# Fitting a nanobody to Amb a 11

The starting design is a nanobody modelled against the ragweed cysteine protease Amb a 11.0101, with all three of its binding loops (CDR1, CDR2 and CDR3) touching the target.

Target sequence: GSAPGSIDTDPNKDFIYANVTKIPDKVDWREKNAVTDVKGQGGCGSCWAFAAVVALEGINAIRTGKLVKFSEQQLVDCDMTNAGCDGGLMEPAFTYVIKHGGIAPEASYPYVGKRETCDKAKIKDVLKIDGRQNVPGLDEEALRKAVAHQPVATGIQLSGHGLQFYSEGVYTGDCGTEPNHGVGIVGYGENEKGIKFWTVKNSWGPTWGEKGYIHLQRGARKEGLCGVAMHSSFPIMNDPNPPKDDPNGPKDDPDAPKDPKF

Starting nanobody: EVQLVESGGGVVQPGGSLRLSCAASGFTISYYTMSWVRQAPGKGPEWVSSIASIFNFKMYADSVKGRFTISRDNSKNTLYLQMNSLRPEDTALYYCAKDALPGDYFVRSSQGTLVTVSS

The two are predicted to dock like this:
């Protein structure tokens, strides 16, 4: 394990859900009050921030029971490893949240749709996370294991005429495997026709697609349809109510032998 | 088996230019974020630049912005680093890495290519 107080960002660390064997046939985190309303990025190329925030809002709701909108604007303004409205990546956004004290609620740091000077006075009442991890790429079953536990940030390729005008149903068309847009995966399932899908939250407002969502066919190719399984990542937030008998946790009793943590 | 082979290093005067190459095998570089990392003598590894699979997004350390350009040729499965206006402090062993982003813990898995900037 990691040293106390350190943040585990090692890209070679084993996937925490690798050994999960029993997961539901369908998951929809919206039904578990873990997904906020669909947002709009406007004319700012900040999809990376919106994708990261879907995952952060999700894990916060799952761990704390409270659904809170978090601030994409803080990421756009303050995450200097990314390029604001000129683009970015979700993994560095998670690292920013880990290393720079957390992410503020949207109410504290509202979205304005352009990069502004980082306003640290607005960074209050933050969500903190304990780590982040990539889903093994080119592995839709690994992705399903991750999504069964929390919303996951990913990249997709938005190309092709049919996808531009997508309005409903499970999309099964070709959109390529060179991701150019960040989105959040909030679930998976199977429709009445037996077509398996991912439930994907976009950041182009609630009038795009299916009330701001797209259902992408699952199981179509190793990259995932539109590349959905190529570049997925998620934040780690430790369980606030761990089991009392944690076999790896040392006990606070000074006379008790400590469990190996380590 | 994943393998990365760097080349293009050498000795160059301050102000000069070099182009580093990283030939990849065992995986397709366009599917991953690829990075350049350097290690100066007696120092720890320093992230230099990345090019992401998503957006073709390019990132640079502050110390190299405006002087270095990362690129890739997917048909040759090869990553490049064009280094201009080289300075003595750019002297280091340069290597490429899969999925190594700013703030990550770096484990070198290749030999690298040595760049020496001296008059």
């Amino acid at each position: 394990g990691s040293a106390p107080g350190s943040i585990d960002t090692d890209p070679n660390k084993d996937f925490i859900y690798a050994n999960v064997t029993k997961i539901p046939d369908k998951v929809d985190w919206r039904e578990k009050n873990a997904v906020t309303d669909v947002k709009g990025q406007g004319g700012c190329g900040s999809c990376w921030a919106f994708a990261a925030v879907v995952a952060l809002e999700g894990i916060n709701a799952i761990r704390t029971g409270k659904l809170v909108k978090f601030s994409e604007q803080q990421l756009v303004d303050c995450d200097m490893t990314n390029a604001g409205c000129d683009g970015g990546l979700m993994e560095p956004a998670f690292t920013y949240v880990i290393k720079h004290g957390g992410i503020a609620p949207e109410a504290s740091y509202p979205y304005v749709g352009k990069r502004e000077t980082c306003d640290k006075a607005k960074i209050k009442d933050v969500l903190k996370i304990d780590g982040r991890q990539n889903v093994p790429g080119l592995d839709e079953e690994a992705l399903r294991k991750a999504v069964a536990h929390q919303p996951v940030a990913t990249g997709i390729q938005l190309s092709g005429h049919g996808l531009q005008f997508y309005s409903e149903g499970v999309y099964t068309g070709d959109c390529g495997t060179e991701p150019n847009h960040g989105v959040g995966i909030v679930g998976y399932g199977e429709n009445e026709k037996g077509i398996k899908f991912w439930t994907v939250k976009n950041s182009w407002g609630p009038t795009w697609g299916e009330k701001g969502y797209i259902h992408l066919q699952r199981g179509a190719r190793k990259e995932g349809l539109c590349g959905v399984a190529m570049h997925s990542s998620f934040p780690i937030m430790n369980d606030p109510n761990p089991p009392k008998d944690d076999p790896n946790g040392p006990k606070d009793d000074p006379d008790a032998p400590k469990d190996p943590k380590f | 088996e994943v393998q990365l082979v760097e080349s293009g290093g050498g000795v160059v005067q301050p102000g000069g230019s070099l182009r580093l190459s990283c030939a990849a095998s065992g995986f397709t570089i366009s599917y991953y974020t690829m990075s350049w990392v350097r290690q100066a003598p007696g120092k720890g590894p320093e992230w230099v630049s990345s090019i992401a699979s998503i957006f073709n997004f390019k990132m640079y350390a502050d110390s190299v912005k405006g002087r270095f350009t990362i690129s890739r040729d997917n048909s040759k499965n090869t990553l490049y680093l064009q280094m201009n206006s080289l300075r003595p402090e750019d002297t280091a062993l340069y290597y490429c890495a899969k999925d190594a982003l700013p703030g990550d813990y770096f484990v070198r898995s290749s030999q690298g290519t040595l760049v020496t900037v001296s008059s």

Residues are numbered sequentially along each chain, not by an antibody scheme. In CDR2, Ala52, Ile54, Phe55 and Phe57 cover a patch that includes target Cys47, Leu89, Met90, Pro179 and His181. In CDR1, Tyr31 hydrogen-bonds to target Glu223. In CDR3, Leu101 rests on target Glu91 and Pro92, and Asp104 forms a salt bridge with target Arg132.

Every structure here is predicted, and every change in binding is computed from those structures rather than measured.

## 1. Position 100

Problem: What happens when the binder's CDR3 mutates from alanine 100 to glutamine?

Solution: The mutant scores below the starting design and is dropped. Ala100 has no stable contact with the target, yet with glutamine the binder cannot be placed reliably. The contacts do not explain why.

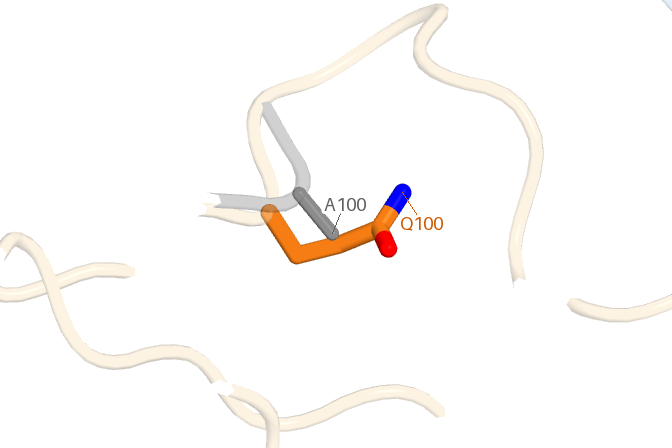
Alanine 100 to glutamine, with the old side chain gray and the new one orange; target residues, blue in these close-ups, are too distant to appear. In every panel, a dashed line is a polar contact in that particular model; the description keeps to bonds found in a majority of the models.

## 2. Positions 54, 102 and 104

Problem: How does the binder fare with isoleucine 54 to leucine, proline 102 to phenylalanine and aspartate 104 to glutamate together?

Solution: The combination is predicted to be helpful and becomes the best design so far. Leu54 keeps most of isoleucine's neighbours, including hydrophobic target Leu89 and Met90. Where Pro102 only grazes target Thr81 and Thr95, the larger Phe102 lies against Thr81 and Pro92.

Glu104 gives up the salt bridge to target Arg132 and just brushes Ile7 and Lys99. Nearby, binder Tyr105 gains target Pro11, while binder Leu101 loses target Glu91. This mutant alone cannot show which mutation deserves credit.

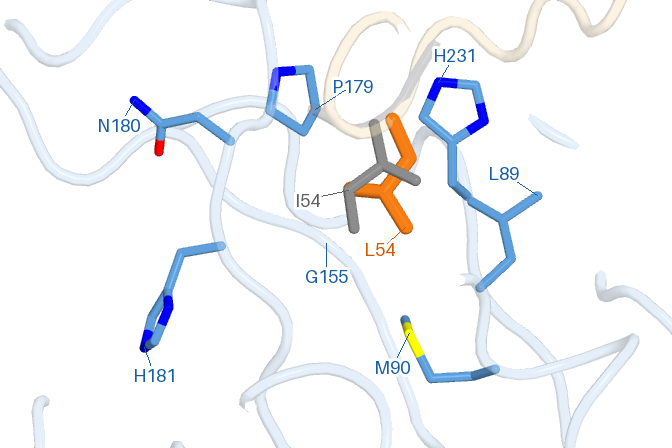
Isoleucine 54 to leucine, among target residues including Leu89, Met90, Pro179 and His231.

## 3. Position 31

Problem: What follows from changing tyrosine 31 to phenylalanine in CDR1?

Solution: It scores far below the best design so far, so tyrosine stays. Tyr31 lies against target Leu138 and Met230 and hydrogen-bonds to Glu223. Phenylalanine keeps the ring but lacks the hydroxyl, which suggests that this bond matters, although the mutant's placement is too uncertain to read.

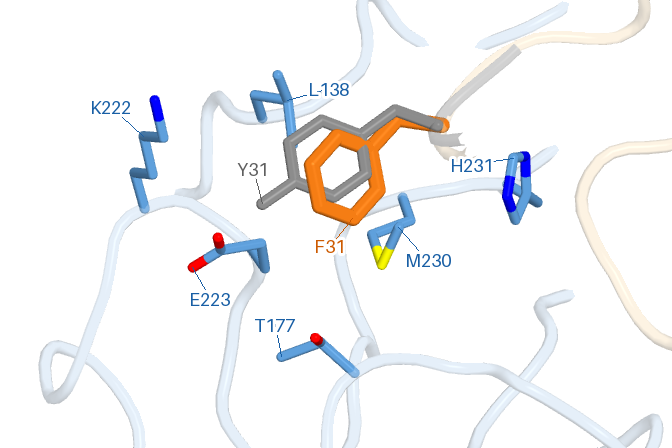
Tyrosine 31 to phenylalanine, overlaid on the earlier pose near target Leu138, Glu223 and Met230.

## 4. Position 33

Problem: Also in CDR1, what is the effect of threonine 33 to valine?

Solution: This mutant scores above the best design so far and replaces it. Neither residue holds a lasting contact with the target, so contacts offer no explanation. Swapping a hydroxyl for a methyl may improve the binder's own packing.

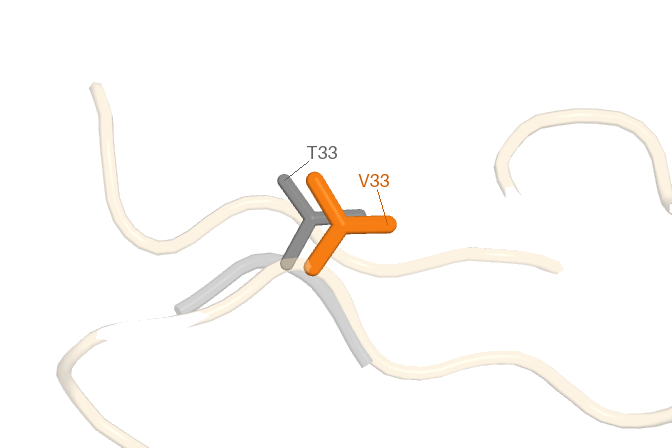
Threonine 33 to valine, with no target residue near enough to draw.

## 5. Position 102

Problem: What if CDR3 changes from phenylalanine 102 to proline, its starting residue?

Solution: The reversal is predicted to be very harmful, and Phe102 is kept. Proline touches target Thr81 but loses Pro92, and the binder shifts. Binder Met59 and Leu101 gain packing, but the hydrogen bonds from Tyr31, Ser53 and Phe55 to target Glu223, His231 and Pro179, respectively, disappear. The phenyl ring appears to steady the orientation on which the other loops depend.

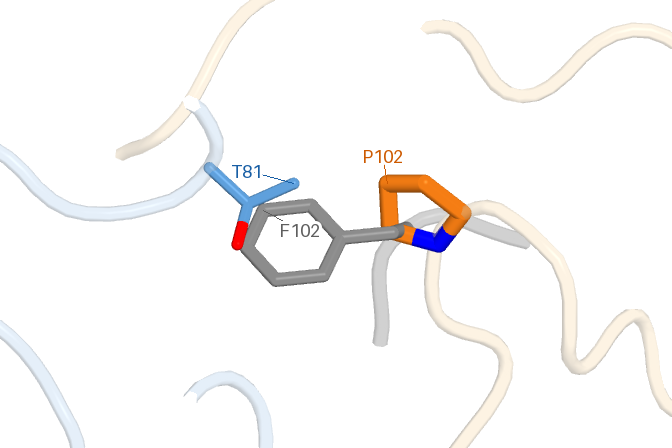
Phenylalanine 102 to proline beside target Thr81, with the old binder overlaid on the new pose.

## 6. Position 105

Problem: How does tyrosine 105 to leucine, further along CDR3, compare?

Solution: Leucine scores far below tyrosine and is discarded. Tyr105 lies along the target loop from Asp8 to Pro11 and hydrogen-bonds to the backbone of Ile7 and Thr9. The mutant has no dependable placement, plausibly because leucine offers neither a flat ring nor a polar tip.

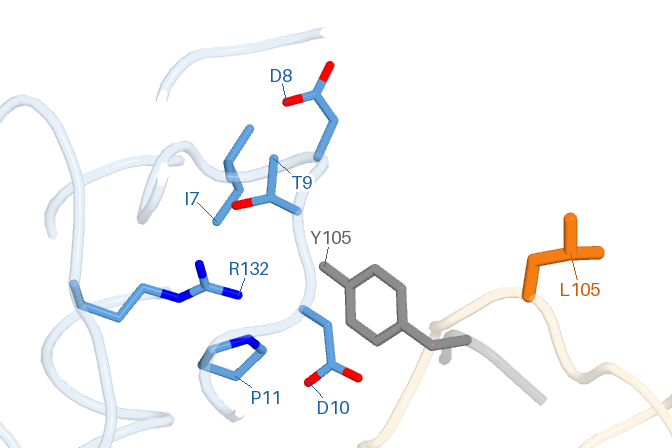
Tyrosine 105 to leucine, overlaid on the earlier pose beside target Ile7 through Pro11 and Arg132.

## 7. Position 105

Problem: And what about the binder's tyrosine 105 to tryptophan?

Solution: This too is predicted to be very harmful, so Tyr105 remains. The model cannot settle on a trustworthy complex. Tryptophan is aromatic and can donate a hydrogen bond, but it is bulkier and its donor sits elsewhere. The target backbone at Ile7 and Thr9 seems to suit tyrosine's particular geometry.

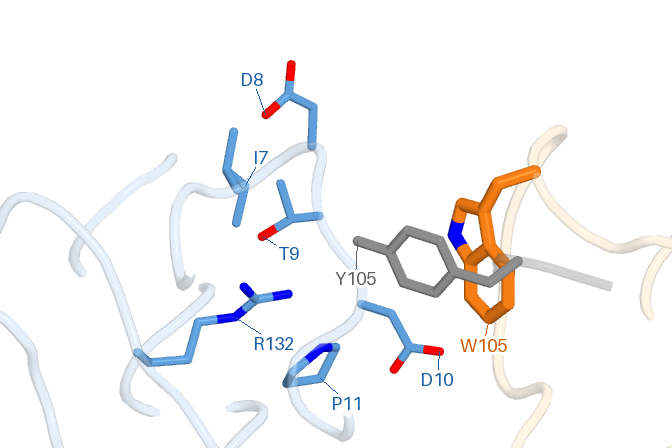
Tyrosine 105 to tryptophan, overlaid on the earlier pose beside target Ile7 through Pro11 and Arg132.

## 8. Position 30

Problem: What does serine 30 to arginine do in CDR1?

Solution: Arginine is predicted to be helpful and is carried forward. Serine has no consistent partner, whereas Arg30 forms a salt bridge with target Glu223 and hydrogen-bonds to both the backbone and side chain of Thr177. Binder Tyr31 also gains contact with target Lys222. The long, positive side chain probably helps by reaching polar groups beyond serine's range.

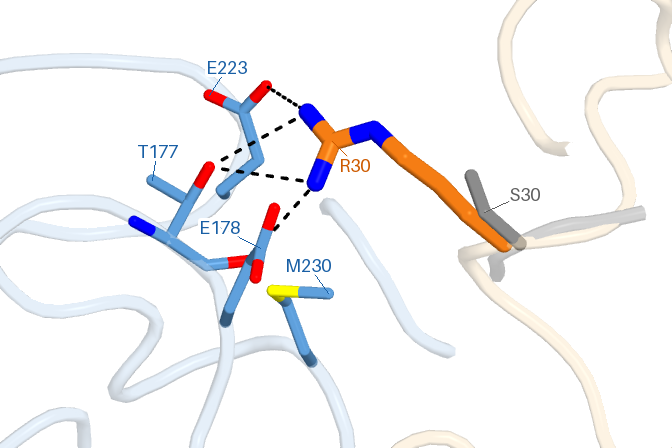
Serine 30 to arginine, with target Thr177, Glu178, Glu223 and Met230.

## 9. Position 31

Problem: With Arg30 now next door, how does the binder respond to tyrosine 31 to phenylalanine?

Solution: The mutant scores far below the best design so far and is set aside. Phe31 still touches target Leu138, Glu223 and Met230, but loses Lys222 and the hydrogen bond to Glu223. Since most packing survives, the missing hydroxyl is the likely cause, even with arginine available as another partner for that glutamate.

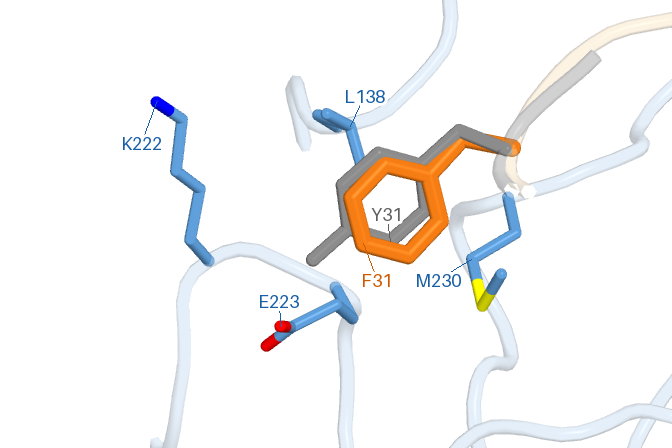
Tyrosine 31 to phenylalanine, with target Leu138, Lys222, Glu223 and Met230.

## 10. Position 100

Problem: How does alanine 100 to glutamine fare in the current binder?

Solution: It is again predicted to be harmful, and alanine stays. Where alanine has no regular partner, Gln100 only skims target Asp10. Contacts elsewhere are traded: among the changes, binder Arg30 gains a salt bridge to target Glu178, while binder Tyr105 loses its bond to target Ile7 and binder Phe55 loses target Gly88. The larger residue may disturb the fit while adding little itself.

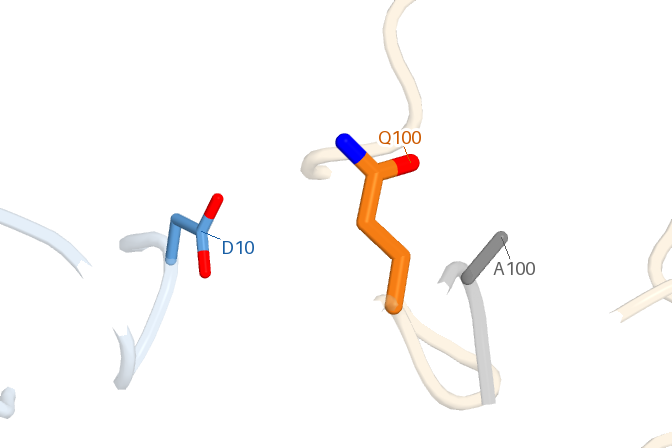
Alanine 100 to glutamine, with target Asp10.

## 11. Position 55

Problem: In CDR2, what comes of phenylalanine 55 to threonine?

Solution: Threonine scores far below phenylalanine and is not kept. Phe55 nestles against target Cys47, Gly88, Asn180 and His181, and its backbone hydrogen-bonds to that of Pro179. No convincing arrangement emerges for the mutant. A small polar side chain probably cannot fill the space the ring occupies.

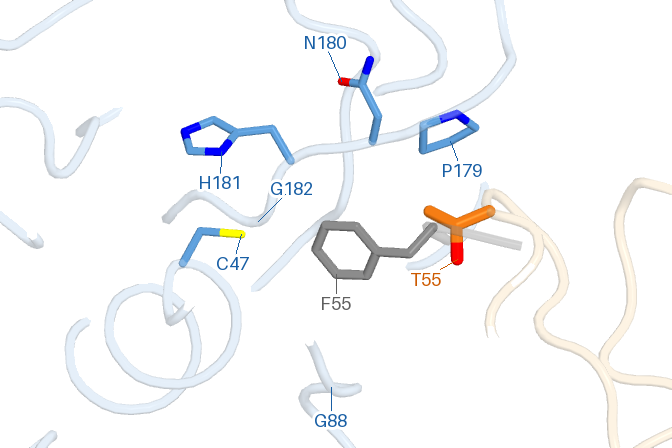
Phenylalanine 55 to threonine, overlaid on the earlier pose near target Cys47, Gly88 and Pro179 through Gly182.

## 12. Position 54

Problem: One residue earlier, what is the result of leucine 54 to glutamate?

Solution: The mutation is predicted to be very harmful, leaving Leu54 in place. Leucine sits among target Leu89, Met90, Pro179 and Asn180, a largely nonpolar group. With glutamate the binder's position becomes uncertain, likely because burying a charge there is costly.

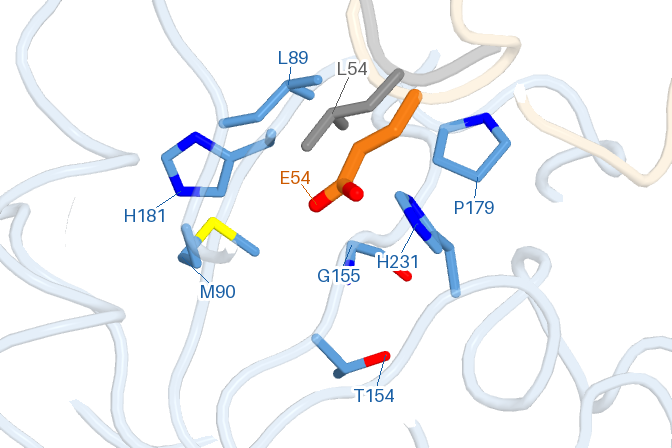
Leucine 54 to glutamate, with target residues including Leu89, Met90, Pro179 and His231.

## 13. Position 99

Problem: Near the start of CDR3, what does aspartate 99 to glycine bring?

Solution: Scoring far below the best design so far, this mutant is dropped. Asp99 only grazes target Asn12, and glycine has no stable contact, yet the binder moves. Arg30 loses its bonds to target Thr177 and Glu223, while binder Tyr31 and Tyr32 pick up target Asn12 and Asp10, respectively. Aspartate may support a loop shape that flexible glycine cannot hold.

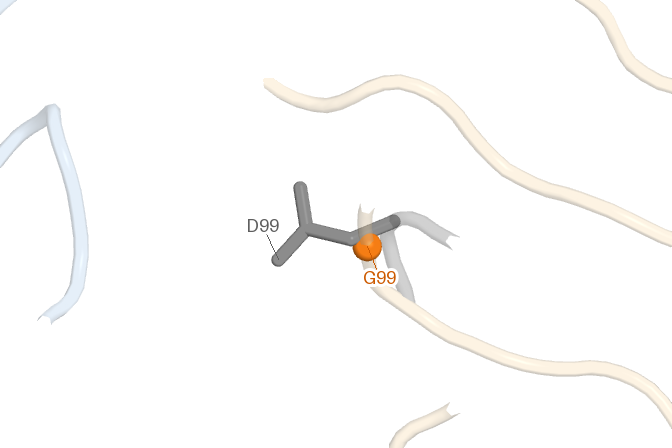
Aspartate 99 to glycine, with the old binder overlaid on the new pose and no target residue in range.

## 14. Positions 29, 31 and 100

Problem: What if the binder combines isoleucine 29 to leucine, tyrosine 31 to phenylalanine and alanine 100 to glutamine?

Solution: Together they are predicted to be very harmful, and none is kept. Ile29 in CDR1 and Ala100 lack firm target contacts, while Tyr31 bonds to target Glu223. The mutant cannot be positioned with confidence. Two of these mutations already score poorly alone, and the effect of Leu29 cannot be separated from theirs.

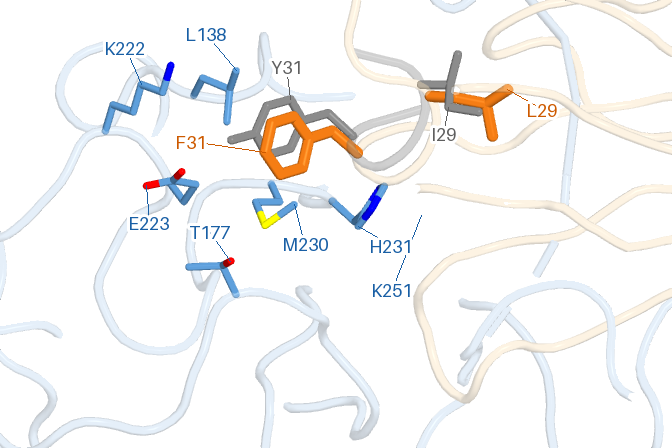
Tyrosine 31 to phenylalanine and isoleucine 29 to leucine, with target residues including Leu138, Lys222, Glu223 and Met230.

## The resulting design

The overall best is mutant 8: EVQLVESGGGVVQPGGSLRLSCAASGFTIRYYVMSWVRQAPGKGPEWVSSIASLFNFKMYADSVKGRFTISRDNSKNTLYLQMNSLRPEDTALYYCAKDALFGEYFVRSSQGTLVTVSS

It carries Arg30, Val33, Leu54, Phe102 and Glu104, scores far above the starting design, and has a confidently predicted interface. In this complex, Glu104 forms a salt bridge with target Lys99, though that mutation is never tested alone.

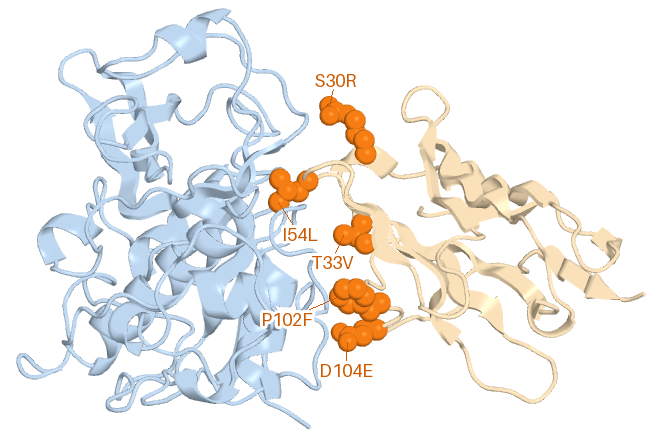
The whole complex, with the target pale blue, the binder pale orange and side chains that differ from the start as orange spheres.

## What this target wants

The predictions favor hydrophobic packing at three binder positions: an aliphatic residue at 54 against target Leu89 and Met90, a phenyl ring at 55 beside Cys47 and His181, and another at 102 on Thr81 and Pro92.

They also favor well-placed polar groups. Binder Arg30 reaches target Thr177 and Glu223, Tyr31 offers its hydroxyl to the same glutamate, and Tyr105 bonds to the target backbone at Ile7 and Thr9. Binder positions with little direct contact matter too, with valine preferred at 33, aspartate at 99 and alanine at 100.

The predictions argue against a negative charge at 54, trading the rings at 55 and 102 for threonine and proline, glycine at 99, glutamine at 100, and treating other aromatic residues as stand-ins for Tyr31 or Tyr105.